Antibody edits against a Gemmataceae clan AA aspartic protease

The binder, an antibody Fv, covers a patch on a clan AA aspartic protease from Gemmataceae. The patch includes a glycine-rich turn with its flanking strands, the end of a helix and the stretch that follows it. All structures and outcomes here are model predictions, and none has been checked by experiment.

Target sequence: MVTAGREPVVRLMVRGPGGDVQDVELVVDTGFTGALVLPAAVVTNLGLLWKSGGTAVLADGSTQQTDYYEAELEWLTGWVSVLAMSVGPEALLGMRLLASHRLAIEGSPGGAVEIVPWP

Starting design: VH: QVQLVQSGAEVKKPGESVKVSCKASGYNSINRGIHWVRQAPGQGLEWMGWILMKFGDTQYNEKFKGRVTITADKSTSTAYMELSSLRSEDTAVYYCARGGTYFRYWGQGTTVTVSS VL: DIQMTQSPSSLSASVGDRVTITCKASQNVLKNLAWYQQKPGKAPKLLISSASSLQSGVPSRFSGSGSGTDFTLTISSLQPEDFATYFCQQVQFRPYTFGQGTKVEIK

In silico complex, binder last:
């Protein structure tokens, strides 16, 4: 669904290693090449396990230390394992998950956001 | 406030089964994994598995292969652990626990004694 | 399964002593390790998550350190209520395994 702020969002379940789940509103971000970005509060609430550190290059050219966590995501009809980056307050769904899918956005508030396998 | 309340102590004979209950109270209990951990007298702790009540998904420690079944009743927010083909080595305190994999909340424990 | 080996198995100490307990994993578990305290007849109590993160309500005399395969729980100044058994737990790989425990006794 497209929000009043003109962002395309989907709501998906994220699951931690101990079985805890949380429904998360994710902004679909075709400019993000990874799978997920999750806020620290979601990482803590689900007990996600740290996998690695790294650096992210921000829009202003600066770098920021990031942490990557293993999570499971409700994807189509099952659960997929993904790495979630924890940087900043946003929850994002990126191009790594959109690979082999068609994204359709009705670009007005309340408009549909649809992700289906493609080809 | 999260609370985990377990069923009472059990005395069983070898070859029988035991079913321990764990009633979870507090917010959002069905979205949380309920884990089972046991402790034989004077021994360490042993993780047995978990269930997510919302979907019924389970994960088991393979050590208990075919002997443990974890179930749940969403309407009562209660998880169950059933251990079959009991042996004297299964004498232990059985705990339910919650908090992801870092167990912040524990039940009071249920003593199961397996003796001839 | 990942084996978790604690050292020592037991120790005797006096009130005010600095106590150090170690935990060694048979494989790299990153920093995905917990420490628990257990008193007789009671369920374990979570002290530390993620190797070094102190849980709310746990006194600051408790601290954890380490990553990979070698981890340490430290009690900087032992108090009478700290006489208990301490367990580490790795949560990197299923099944989630615990150390055998370290009993801290009054000297």
């Amino acid at each position: 669904m497209v929000t009043a702020g003109r962002e395309p969002v989907v709501r998906l379940m994220v699951r931690g290693p101990g079985g805890d789940v949380q429904d998360v509103e994710l902004v679909v971000d075709t400019g993000f090449t990874g799978a997920l970005v999750l806020p620290a509060a979601v990482v803590t609430n689900l007990g996600l396990l740290w996998k690695s550190g790294g650096t992210a290059v921000l829009a202003d050219g600066s770098t920021q230390q990031t942490d990557y966590y293993e999570a499971e995501l409700e994807w189509l009809t099952g659960w997929v394992s993904v790495l979630a980056m924890s940087v900043g307050p946003e929850a994002l769904l990126g191009m790594r998950l959109l690979a082999s899918h068609r994204l359709a956005i009705e670009g007005s508030p309340g408009g549909a956001v649809e992700i289906v396998p493609w080809p | 406030q999260v609370q985990l309340v377990q069923s009472g102590a059990e005395v069983k004979k070898p070859g029988e089964s035991v079913k321990v209950s764990c009633k979870a109270s507090g917010y959002n209990s069905i979205n949380r994994g309920i884990h089972w951990v046991r402790q034989a007298p004077g021994q360490g702790l042993e993780w047995m598995g978990w269930i997510l009540m919302k979907f019924g998904d389970t994960q088991y420690n393979e050590k208990f292969k075919g002997r443990v079944t974890i179930t749940a009743d969403k309407s009562t927010s209660t998880a169950y652990m059933e251990l079959s083909s009991l042996r004297s080595e299964d004498t232990a305190v059985y705990y339910c626990a919650r908090g992801g994999t870092y167990f912040r909340y524990w039940g009071q424990g249920t003593t199961v004694t397996v003796s001839s | 399964d990942i084996q978790m080996t604690q050292s020592p198995s037991s120790l005797s100490a006096s009130v005010g002593d600095r106590v150090t307990i170690t935990c060694k994993a048979s494989q790299n578990v990153l920093k995905n390790l917990a420490w628990y305290q257990q008193k007789p007849g009671k369920a374990p109590k979570l002290l530390i998550s993620s190797a070094s993160s102190l849980q709310s309500g746990v006194p600051s005399r408790f601290s954890g350190s380490g990553s990979g395969t070698d981890f340490t729980l430290t009690i900087s100044s032992l108090q009478p209520e700290d006489f208990a058994t301490y367990f580490c737990q790795q949560v990197q790989f299923r099944p989630y395994t615990f150390g055998q425990g370290t009993k801290v006794e009054i000297k």

Numbering runs sequentially along each chain, without an antibody numbering scheme. Binder residues are marked heavy or light. Each variant is made from, and compared with, the parent, meaning the best design so far.

1. What does light Y96W do in CDR-L3? The variant is predicted to bind more tightly and becomes the parent. The tyrosine formed a hydrogen bond with the backbone of target P17, whereas the tryptophan rests against that proline. Heavy T101 also gains a hydrogen bond to the backbone of target G47 and a contact with target L49. A broad aromatic face probably suits the proline ring, though the neighbouring gains may contribute too.

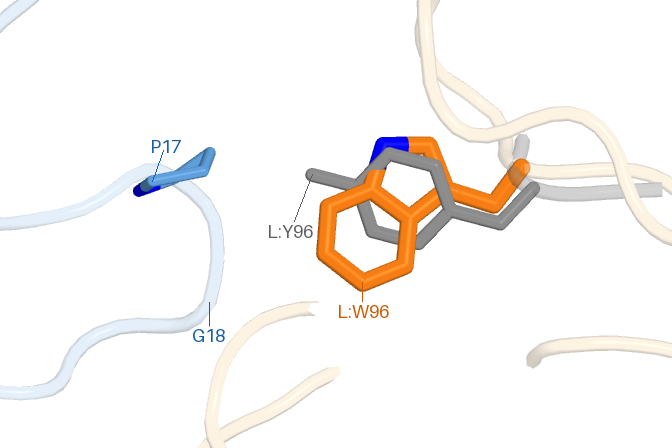
Light Y96W is shown with target P17 and G18, with the old side chain in gray, the new one in orange and target residues in blue. Here and below, any dashes link polar atoms that lie close in one sampled model; some don't hold up in repeat predictions, and the text doesn't count them.

2. How does heavy R32K fare in CDR-H1? Predicted binding is about the same, so the parent stays. The arginine lies against target D20, forms a salt bridge with it, and hydrogen-bonds to both the side chain and the backbone of target N45. Lysine keeps all of this except the backbone bond, which suggests that another long, positive side chain can do the essential work.

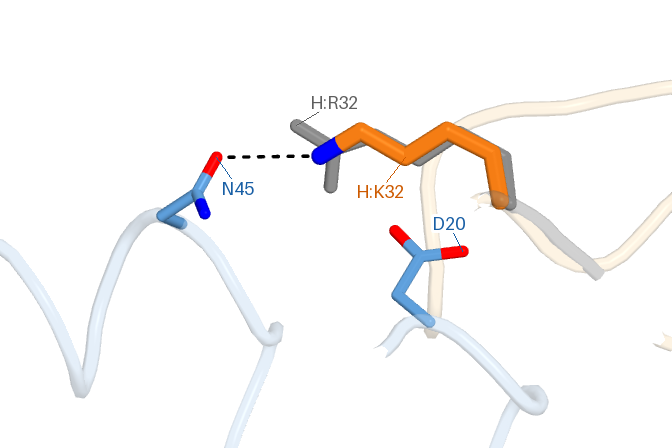
Heavy R32K is shown with target D20 and N45.

3. What happens with heavy R32T? This variant is predicted to bind more weakly and is set aside. Threonine can hydrogen-bond to target D20, but the salt bridge, the close packing and the bonds to target N45 are gone. A short, neutral side chain seems to lack the charge and reach this site favors.

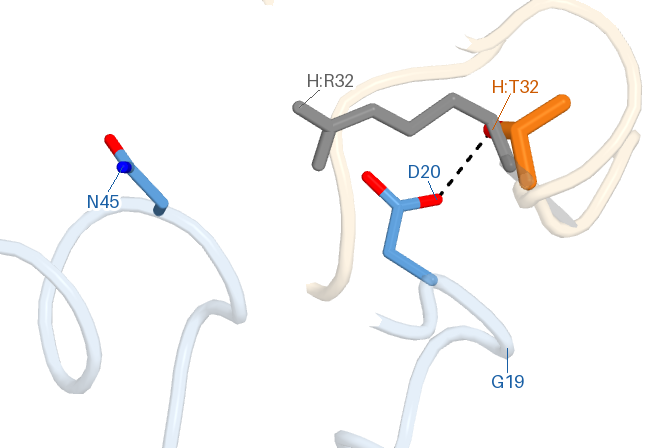
Heavy R32T is shown with target G19, D20 and N45.

4. What comes of light Q92E in CDR-L3? Tighter binding is predicted, and the edit joins light Y96W in the parent. The glutamine's hydrogen bond to target K51 becomes a salt bridge. Glutamate has nearly the same shape as glutamine, so the likely benefit is a negative charge placed where the side chain already meets a lysine.

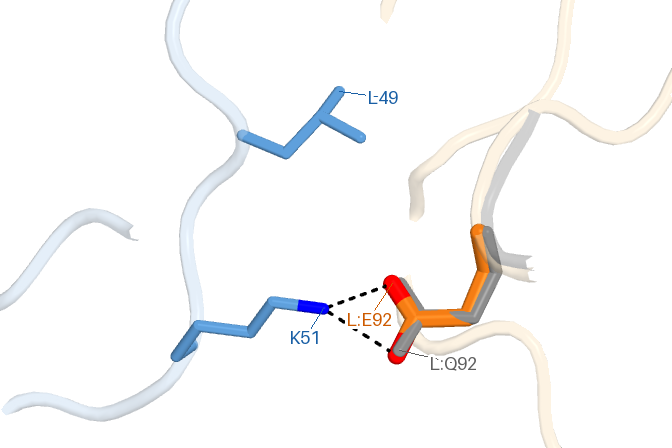
Light Q92E is shown with target L49 and K51.

5. How does heavy R32K behave in this new parent? The prediction is essentially unchanged, and arginine is retained. Lysine again holds the salt bridge to target D20 and the bond to the side chain of target N45, while giving up the bond to its backbone. Heavy G100 gains a backbone hydrogen bond to target D20, with no clear net benefit.

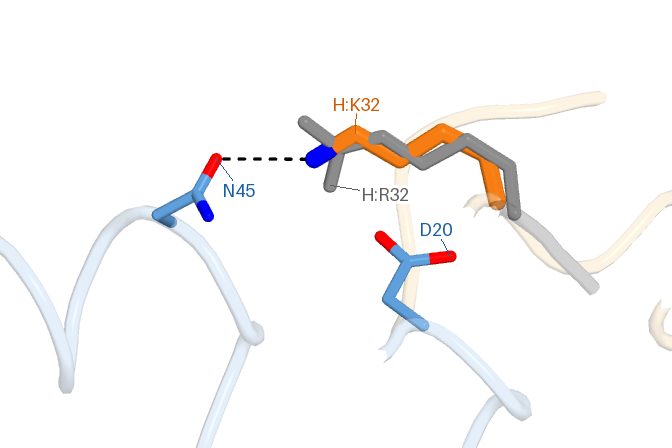
Heavy R32K is shown with target D20 and N45.

6. What is the effect of light V91E in CDR-L3? The variant is predicted to bind far more weakly and is dropped. Valine sat against target L49, which the glutamate only grazes. Heavy T101 also loses its hold on target G47, and heavy F55 its contact with target W79. Unlike light position 92, this position faces a hydrophobic side chain, so the charge probably pays for shedding water without finding a partner.

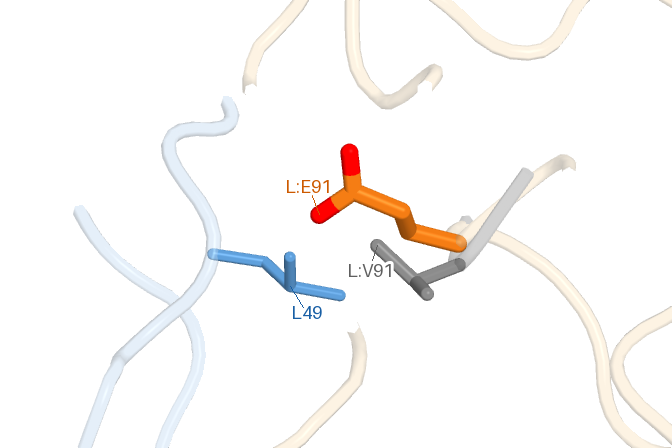
Light V91E is shown with target L49.

7. Where does heavy D57L, in CDR-H2, lead? Much weaker binding is predicted, so the aspartate stays. It formed a salt bridge with target R15 and a hydrogen bond with target W79, while leucine makes neither and hardly reaches the arginine. Contacts also vanish between heavy W50 and target R15, heavy K54 and target M13, and heavy F55 and target W79. The charge pair may help hold this whole loop against the target.

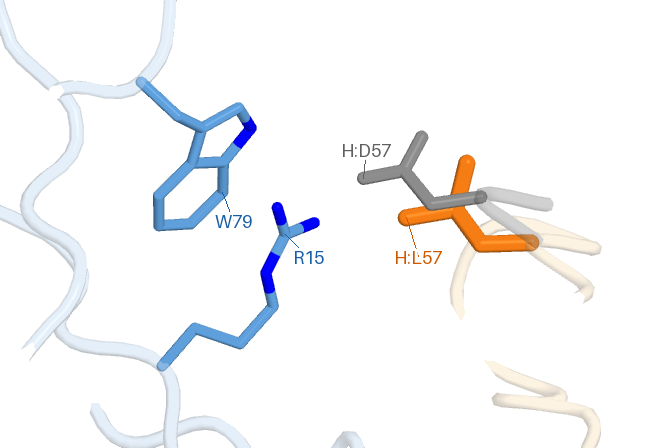
Heavy D57L is shown with target R15 and W79.

8. What does heavy N31M change in CDR-H1? The design is predicted to bind more weakly, and the edit is not kept. Like asparagine, methionine touches target V21 and keeps the hydrogen bond between their backbones. It also reaches target M13, but heavy K54 loses its own contact there. The longer side chain may simply displace a neighbour, although the contacts do not fully explain the decline.

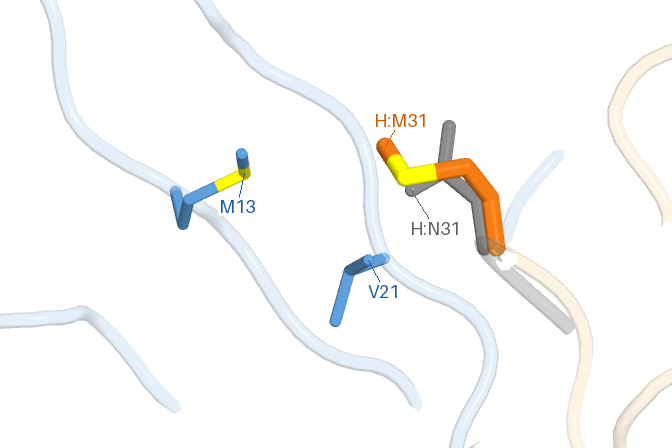
Heavy N31M is shown with target M13 and V21.

9. How does heavy F55Y turn out in CDR-H2? It is predicted to bind about as tightly as the parent, which stays in place. Phenylalanine lies against target M13 and W79, and tyrosine keeps only the tryptophan contact. Either aromatic ring appears to serve, and the added hydroxyl finds no evident partner.

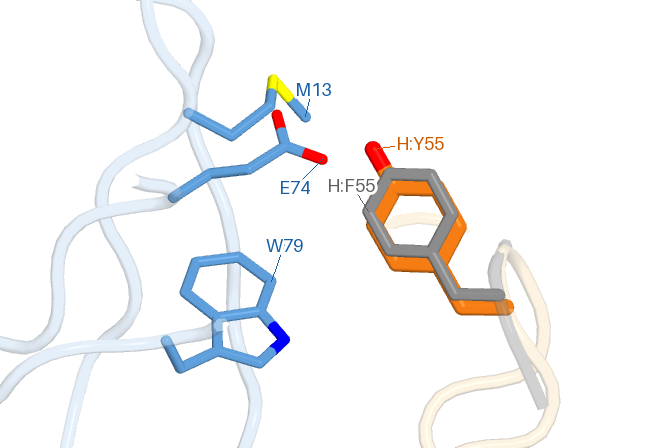
Heavy F55Y is shown with target M13, E74 and W79.

10. What follows from heavy R32Q? Predicted binding weakens, and the parent keeps its arginine. Glutamine still touches target D20 but forms neither the salt bridge nor the bonds to target N45. Since lysine is tolerated while threonine and the longer glutamine both fall short, a positive charge with enough reach looks like the requirement.

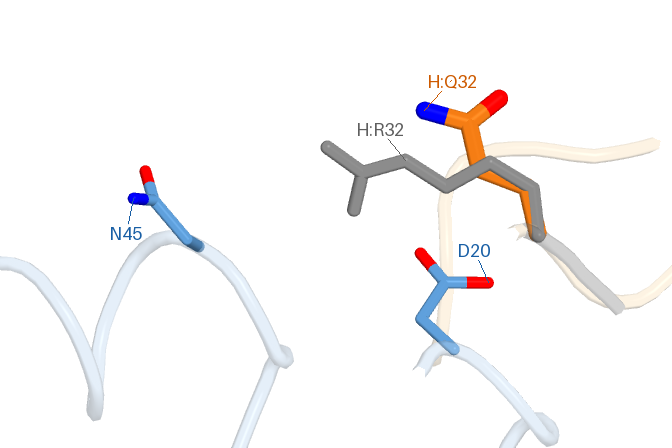
Heavy R32Q is shown with target D20 and N45.

11. What results from heavy L52Y in CDR-H2? This variant is predicted to bind much more weakly and goes no further. Tyrosine touches target V21 as leucine did, but heavy N31 loses both its contact and its backbone hydrogen bond with that valine, and heavy K54 leaves target M13. A new backbone bond from heavy G100 to target D20 does not compensate. The larger ring probably crowds the site and pushes its neighbours away.

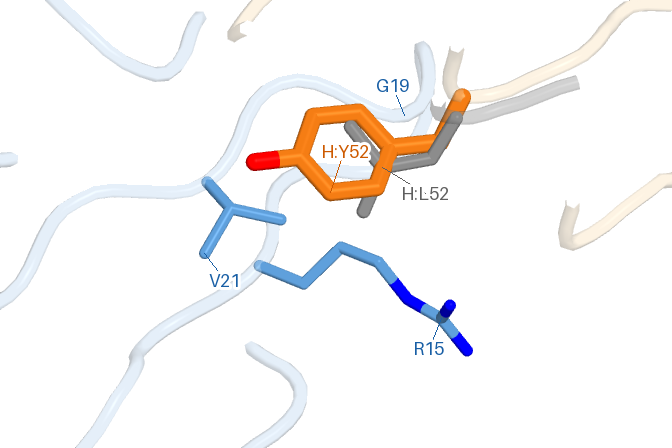
Heavy L52Y is shown with target R15, G19 and V21.

12. How does light N32V fare in CDR-L1? The model predicts far weaker binding, so the asparagine remains. Valine preserves the contact with target L49 but cannot supply the side-chain hydrogen bond to the backbone of target W50. Heavy T101 comes away from target P17 and L49, and light L30 from target K51, though heavy G100 gains a backbone bond to target D20. The missing polar group, or valine's branched shape, may unsettle this side of the interface.

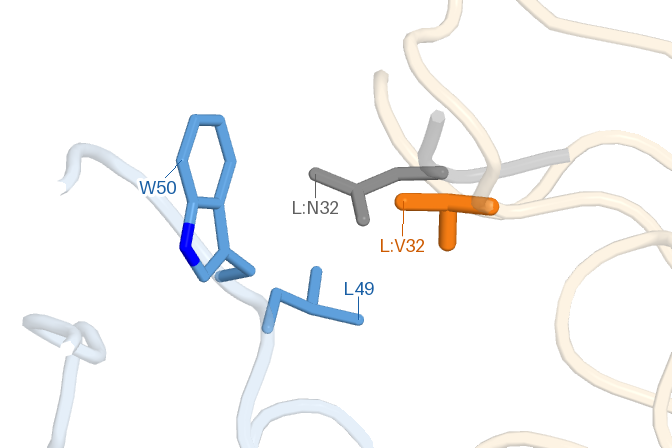
Light N32V is shown with target L49 and W50.

13. What does heavy G33A do in CDR-H1? The variant is predicted to bind more tightly and becomes the parent. Alanine keeps the backbone hydrogen bond to target D20 and adds a contact with target G19, while heavy D57 loses its hydrogen bond to target W79. The methyl group plausibly fills a small space beside the target glycine, and it may also stiffen the binder's loop.

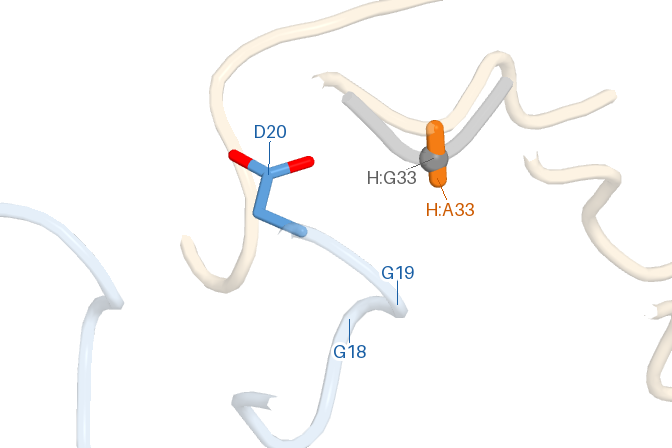
Heavy G33A is shown with target G18, G19 and D20.

14. What does heavy R32K do next to that alanine? Predicted binding stays about level, and the parent is unchanged. Here lysine reproduces all the arginine's contacts with target D20 and N45, including the bond to the asparagine's backbone. The outcome is similar with or without that bond, so it is probably secondary to the charge pair.

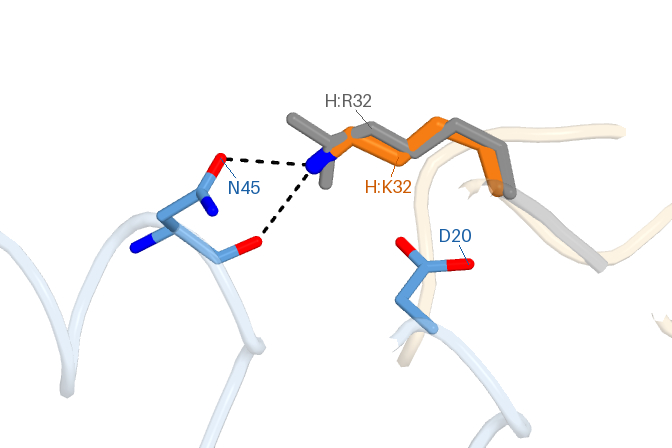
Heavy R32K is shown with target D20 and N45.

The best design overall carries heavy G33A + light Y96W + light Q92E. It is predicted to bind far more tightly than the starting design, and its interface is modelled with confidence.

Final design: VH: QVQLVQSGAEVKKPGESVKVSCKASGYNSINRAIHWVRQAPGQGLEWMGWILMKFGDTQYNEKFKGRVTITADKSTSTAYMELSSLRSEDTAVYYCARGGTYFRYWGQGTTVTVSS VL: DIQMTQSPSSLSASVGDRVTITCKASQNVLKNLAWYQQKPGKAPKLLISSASSLQSGVPSRFSGSGSGTDFTLTISSLQPEDFATYFCQQVEFRPWTFGQGTKVEIK

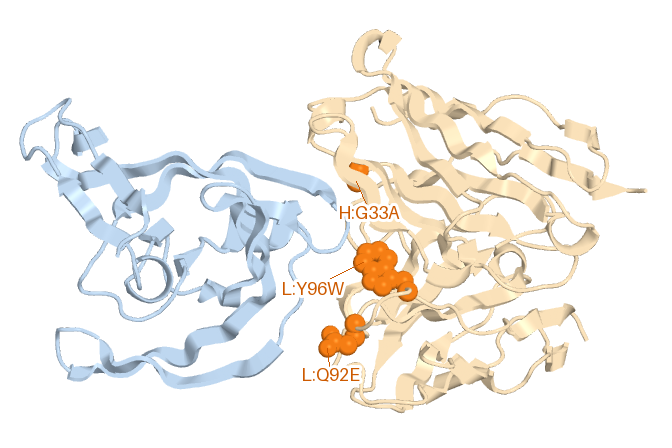
The whole final complex is shown with the target in pale blue, the binder in pale orange and the side chains that differ from the start as orange spheres.

What does this target want from a binder? The predictions favor an opposite charge facing each of its charged interface residues: arginine or lysine at heavy 32 for target D20, aspartate at heavy 57 for target R15, and glutamate at light 92 for target K51. They also favor a close fit around the turn at target P17, G18 and G19, with tryptophan at light 96 and alanine at heavy 33, alongside the unedited heavy H35, heavy W50 and heavy T101.

Around target V21, the predictions prefer leucine at heavy 52 and asparagine at heavy 31, while either phenylalanine or tyrosine at heavy 55 suits target W79. Beside target L49, they favor valine at light 91 and asparagine at light 32, although the asparagine's bond to the backbone of target W50 is not seen in the final model. They argue against neutral replacements at heavy 32 or 57, a negative charge facing target L49, valine at light 32, and bulkier side chains next to target V21.